Student: The target is a DUF5988 family protein from Streptomyces: MSASQPNVILSGCSSPYFTETQRIRYVPDPDEKLKFFLGSHYEHFVPSPDWEVHDGLRLRVFVWERATRPAE

The starting design is a nanobody: EVQLVESGGGLVQPGGSLRLSCVGSGRGISSASRGWYRQAPGQEPEFLARIFTSGSTFYADSVKGRFTISRDLAKSTVYLQMDYLKPEDTAVYYCNAASYRFGIDAWGQGTQVTVSS

Folding the sequences together gives this model.
């Protein structure tokens, strides 16, 4: 199964472990919140009403919401 | 490089209002979205609101109806109007500017808001 075309772009995360290759990606449901474990925290992103076009791809902008630790 | 300066914080009684300002300067600032975050003592930072270059706004559920983000493009300034303030709103409030296209991810130094009787 090949990866689908990227459909989202992640914005605003301040984590030092968040790399540029992680910002543009495919998600199965671009209307749902995202959570990633990076370093020692879960990084939370929420879909926004805004869109950007990169290399002809229409990407939904996700906004960094907060970080949580596993014991939280 | 982009610089952000927050102002408007202070001490306010519960139920009161404050308006925070975030003045931006530097190359690419007009192409960056601006957002507000806060960090309370002993807590991780949390998202509050963002205004995109299109003028679209987006709010965290926790502050919808109480906080309003707005901007003055001529002054490169973004505002956060905070109404019906509660002691739980006590935090350092930070402004963020972000643009993937221009490599912008800038933060101000923050402004303290204290809600206390």
């Amino acid at each position: 199964m090949s990866a689908s075309q990227p459909n989202v772009i992640l914005s605003g995360c301040s984590s030092p472990y968040f790399t540029e290759t992680q910002r543009i990606r495919y998600v199965p449901d671009p209307d749902e919140k995202l959570k990633f474990f990076l370093g020692s925290h879960y990084e939370h992103f929420v879909p926004s009403p805004d869109w950007e076009v990169h290399d002809g791809l229409r990407l939904r902008v996700f906004v960094w919401e907060r970080a949580t630790r596993p014991a939280e | 490089e982009v610089q952000l300066v927050e102002s408007g914080g202070g001490l306010v009684q519960p139920g009161g209002s404050l308006r925070l300002s975030c003045v931006g300067s530097g190359r690419g600032i007009s192409s960056a979205s601006r957002g507000w975050y806060r960090q309370a003592p002993g807590q991780e930072p949390e998202f509050l609101a963002r205004i995109f270059t299109s003028g679209s706004t987006f709010y965290a559920d926790s502050v919808k109806g109480r906080f309003t983000i707005s901007r003055d493009l001529a002054k490169s300034t973004v505002y956060l109007q905070m109404d019906y303030l509660k002691p739980e709103d006590t935090a350092v409030y930070y402004c963020n500017a972000a643009s993937y296209r221009f490599g912008i991810d800038a933060w101000g130094q923050g402004t303290q808001v204290t809600v206390s009787s």

How does it sit on the target?

Tutor: It has no reliably predicted position. All structures and outcomes here come from computation, not experiment. Numbering runs sequentially along each chain, without an antibody scheme. Every variant is made from, and compared with, the best design so far, the parent.

Student: With no binder contacts established, does F52→Y in CDR2 tend to improve or spoil binding?

Tutor: It is predicted to spoil it. The ring gains a hydroxyl, and the placement remains uncertain.

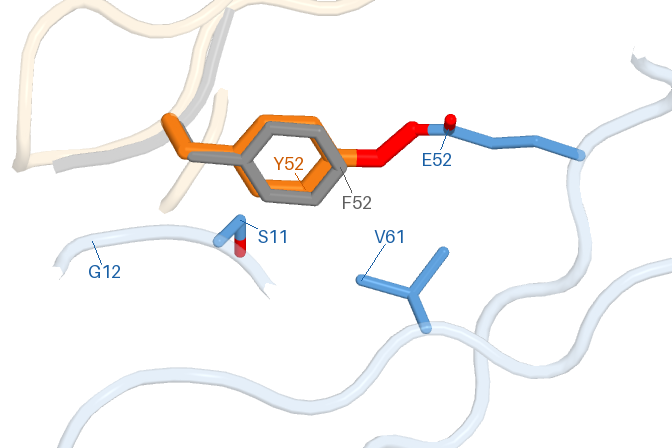
F52→Y near target S11, G12, E52 and V61, with the parent overlaid on the variant's pose (old side chain gray, new orange, target blue). Only one of the repeated predictions is pictured each time, with dashes for its possible hydrogen bonds; the discussion ignores those that don't recur across predictions.

Student: How does S54→T/Y100→F, in CDR2 and CDR3, fare?

Tutor: It fares worse in the predictions. Adding a methyl and removing a hydroxyl leaves the binder unsettled.

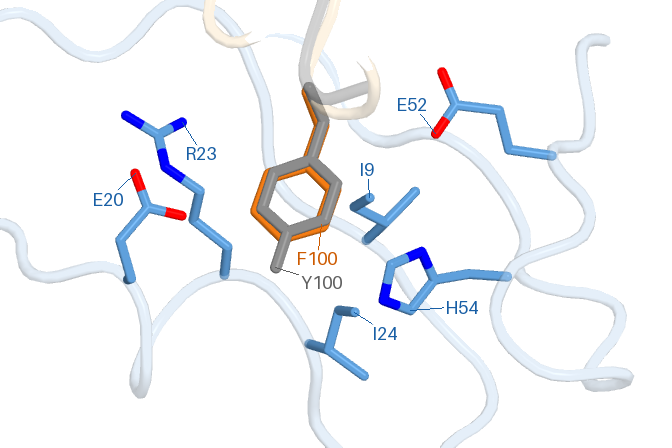
Y100→F near target I9, R23, I24 and H54.

Student: Is F58→Y/D105→I, in the same two loops, a poorer binder?

Tutor: Yes, a poorer predicted binder, with no dependable contacts to explain why.

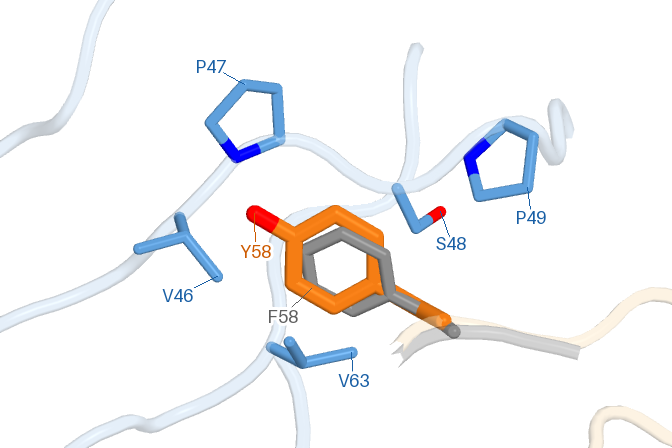
F58→Y near target V46, P47, S48, P49 and V63.

Student: What does F58→V do to binding?

Tutor: It is expected to spoil it. The smaller side chain brings no definite placement.

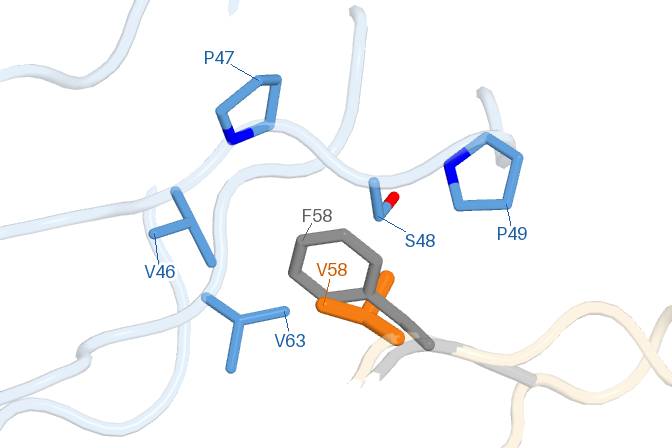
F58→V near target V46, P47, S48, P49 and V63.

Student: How does R50→I/S56→A in CDR2 fare?

Tutor: Worse, as modelled. Making both positions nonpolar leaves the pose unresolved.

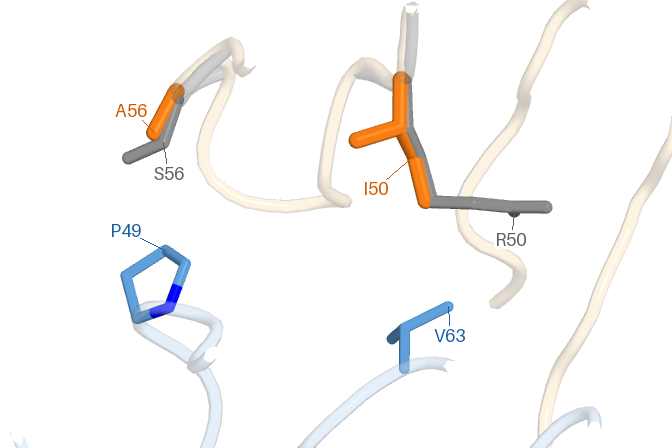
R50→I/S56→A near target P49 and V63, with the parent overlaid on the variant's pose.

Student: Is F52→P/Y100→D a poorer binder?

Tutor: Yes, by prediction. Two aromatic rings go, but without a trustworthy pose I cannot blame either change.

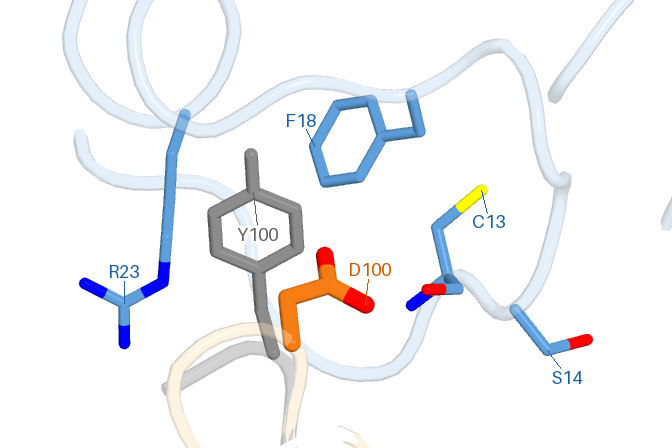
Y100→D near target C13, S14, F18 and R23, with the parent overlaid on the variant's pose.

Student: Binder A98 in CDR3 has no established contacts either. Does A98→F improve or spoil binding?

Tutor: It improves predicted binding greatly, and a well-defined pose appears. F98 rests against target I9, S11 and R23. The ring probably fills space that a methyl cannot, meeting isoleucine and the hydrocarbon stretch of arginine. This variant becomes the parent.

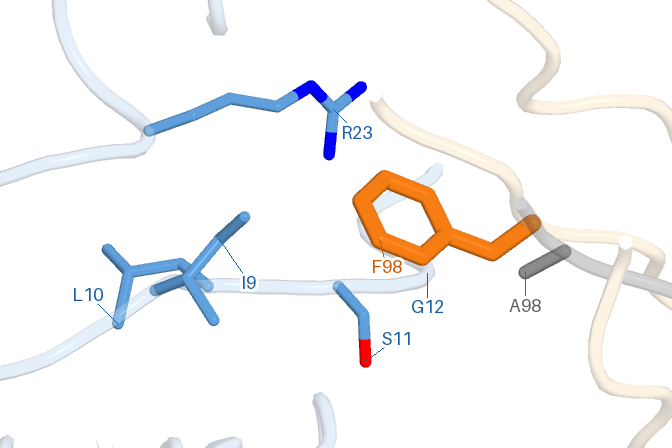
A98→F near target I9, L10, S11, G12 and R23.

Student: Binder S56 in CDR2 just grazes target D50. How does S56→D fare?

Tutor: About equally in the predictions. D56 puts a negative charge near D50, while binder F52 exchanges target V61 for P49. Any repulsion seems mild, perhaps because water screens it. S56 stays.

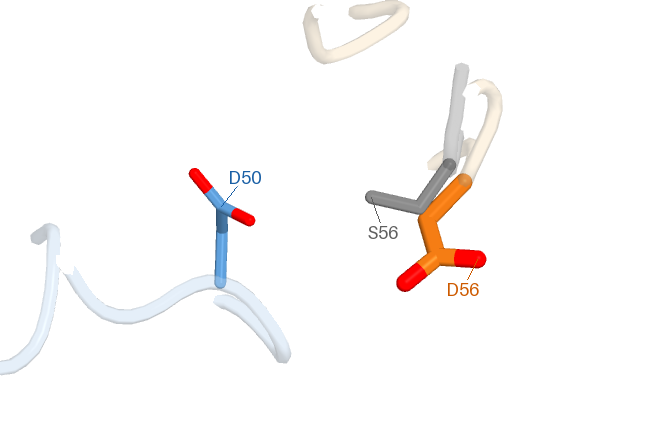
S56→D near target D50.

Student: Binder F58 lies against target V46, S48, P49 and V63, with S56 skimming D50. Is S56→G/F58→Y a poorer binder?

Tutor: Yes, predicted to be far poorer. G56 makes no lasting contact, and Y58 keeps only V46. Binder F52 again trades V61 for P49, Y100 gains target E52 and a hydrogen bond to H54, and W107 loses target W64. The hydroxyl may suit that largely nonpolar patch badly, or glycine may loosen the loop; this pair cannot separate the two.

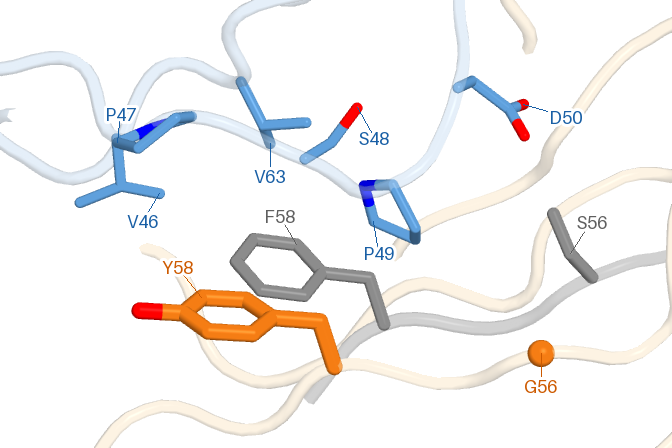
S56→G/F58→Y near target V46, P47, S48, P49, D50 and V63.

Student: Binder D105 in CDR3 touches target G12 and R23, forming a salt bridge with the arginine. Does D105→E improve or spoil binding?

Tutor: It seems to do neither in the model. E105 keeps the salt bridge and the G12 contact, and hydrogen-bonds to G12's backbone. Either acid apparently reaches R23, and the parent stands.

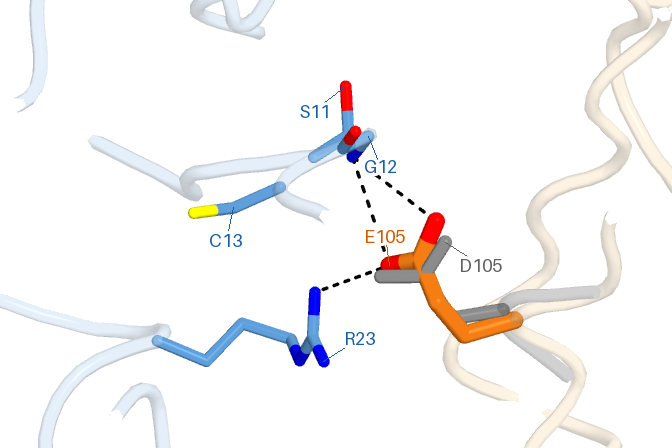
D105→E near target S11, G12, C13 and R23.

Student: Binder Y100 nestles against target I9, I24 and H54. How does Y100→E fare?

Tutor: It is predicted to fare worse. E100 still touches I9 and H54 and hydrogen-bonds to the histidine, but loses I24. A carboxylate is probably a poor replacement for a broad ring beside two isoleucines.

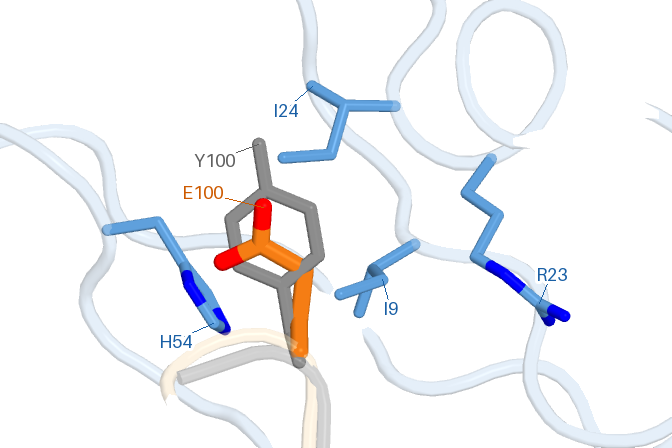
Y100→E near target I9, R23, I24 and H54.

Student: Binder F52 contacts target S48, D50, V61 and V63. Is F52→I a poorer binder?

Tutor: Yes, far poorer by prediction, and the pose becomes uncertain. Isoleucine is hydrophobic too, so the site seems to need phenylalanine's flat shape or reach.

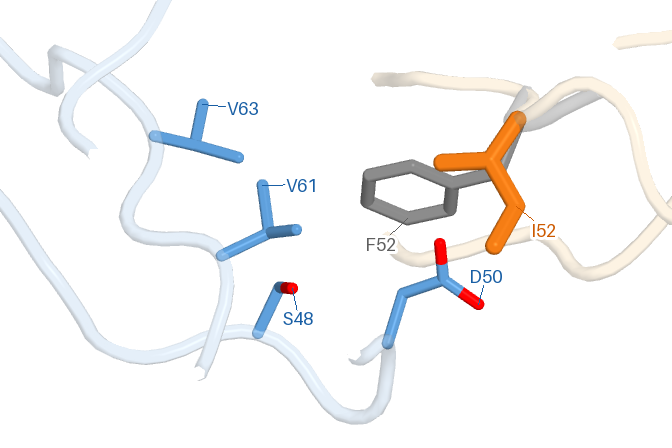
F52→I near target S48, D50, V61 and V63, with the variant overlaid on the parent's pose.

Student: Binder R101 in CDR3 has no consistent partner. What does R101→K do to binding?

Tutor: It is expected neither to improve nor to spoil it. K101 finds no partner either, so the swap probably passes unnoticed. R101 stays.

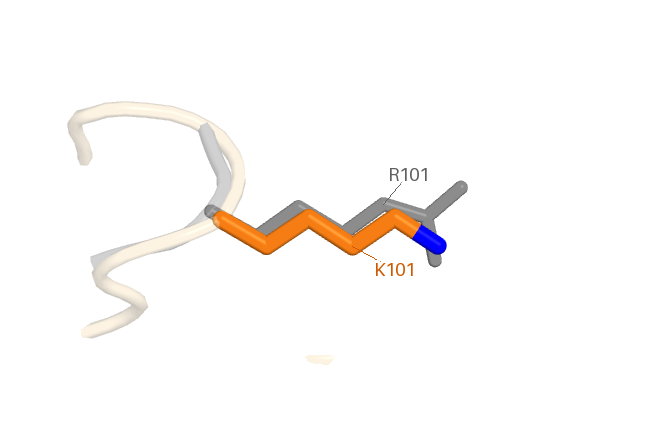
R101→K, with no target residue close enough to draw.

Student: Binder F102, also in CDR3, makes no regular contact, while D105 touches target G12 and pairs with R23. How does F102→E/D105→N fare?

Tutor: Better in the predictions, and it becomes the parent. E102 has no steady partner, and N105 gives up D105's contacts for a hydrogen bond to the backbone of target C13. Elsewhere, binder R50 gains target V63, F98 moves from I9 to G12, and R101 hydrogen-bonds to the backbone of V53. Binder P45 loses target W64, and F52 loses V61.

The loop may seat better overall, and an amide can donate hydrogen bonds where a carboxylate cannot. Neither change can take the credit alone, but the salt bridge appears dispensable.

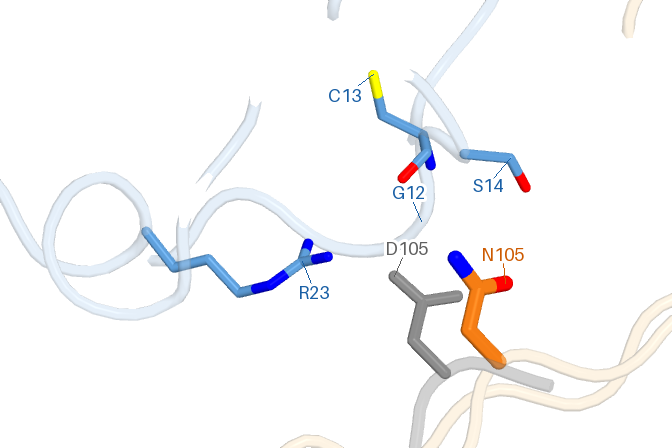
D105→N near target G12, C13, S14 and R23.

Student: Binder F52 now rests on target S48, D50 and V63. On this parent, is F52→Y a poorer binder?

Tutor: Yes, predicted to be much poorer, with no reliable pose left. The hydroxyl may crowd the site or lack a partner. Tyrosine and isoleucine both falling short suggests a close fit around phenylalanine.

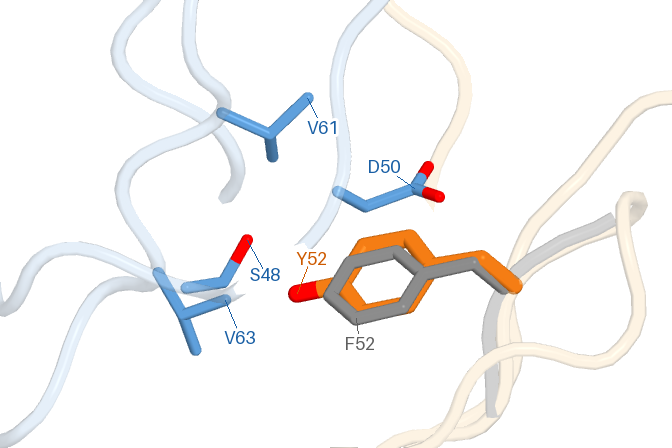
F52→Y near target S48, D50, V61 and V63, with the variant overlaid on the parent's pose.

Student: Binder F98 presses on target S11, G12 and R23. Does F98→R improve or spoil binding?

Tutor: It spoils predicted binding severely, and the placement becomes unreliable. Arginine lacks the aromatic ring and would probably bring positive charge near R23. With alanine too small, the site seems to want nonpolar bulk.

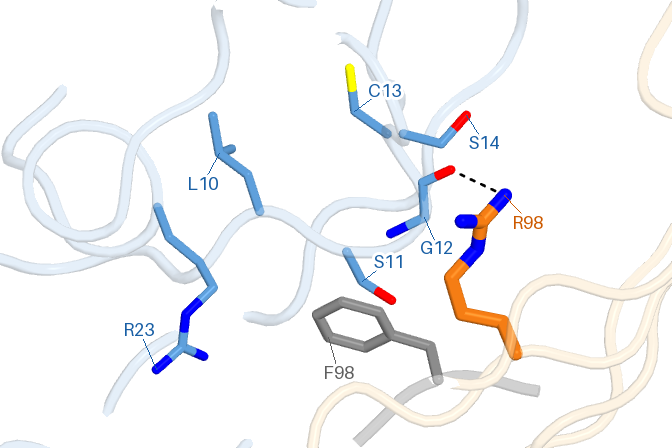
F98→R near target L10, S11, G12, C13, S14 and R23.

Student: Which design is best overall?

Tutor: The one carrying A98→F/F102→E/D105→N, with a confidently modelled interface and far better predicted binding than the start: EVQLVESGGGLVQPGGSLRLSCVGSGRGISSASRGWYRQAPGQEPEFLARIFTSGSTFYADSVKGRFTISRDLAKSTVYLQMDYLKPEDTAVYYCNAFSYREGINAWGQGTQVTVSS

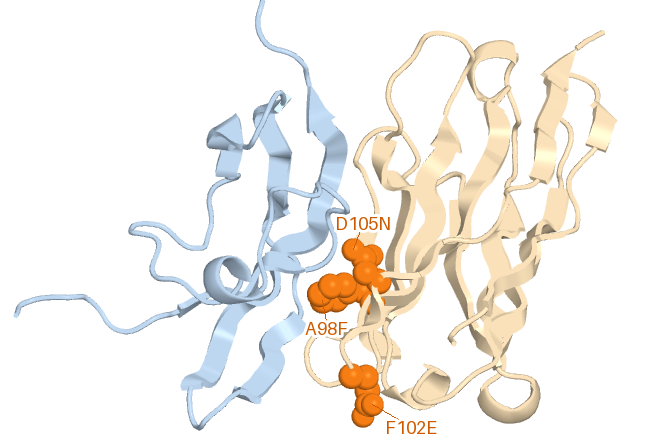
The final complex, with the target pale blue, the binder pale orange and side chains that differ from the start as orange spheres.

Student: What does this target want from a binder?

Tutor: The predictions favor aromatic rings on two patches. In CDR3, F98 covers target S11, G12 and R23, while Y100 covers I9, R23, I24 and H54. In CDR2, F52 meets target S48, D50 and V63, while F58 spans V46 through P49 and V63. The evidence is strongest for phenylalanine at 98 and 52.

Polar contacts surround them: binder S54 hydrogen-bonds to target D50, and R101 and N105 to the backbones of V53 and C13. The framework takes part too, though it was never varied. Binder Y37 and W107 flank target W64, bonding to its backbone and to S14 respectively, and F47 lies on V63 and E65, pairing backbones with the latter.

The predictions tolerate aspartate at binder position 56, lysine at 101 and glutamate at 105, at least in the parent tested, and favor E102 with N105 as a pair. They disfavor alanine or arginine at 98, isoleucine or tyrosine at 52, glutamate at 100, and glycine at 56 combined with tyrosine at 58.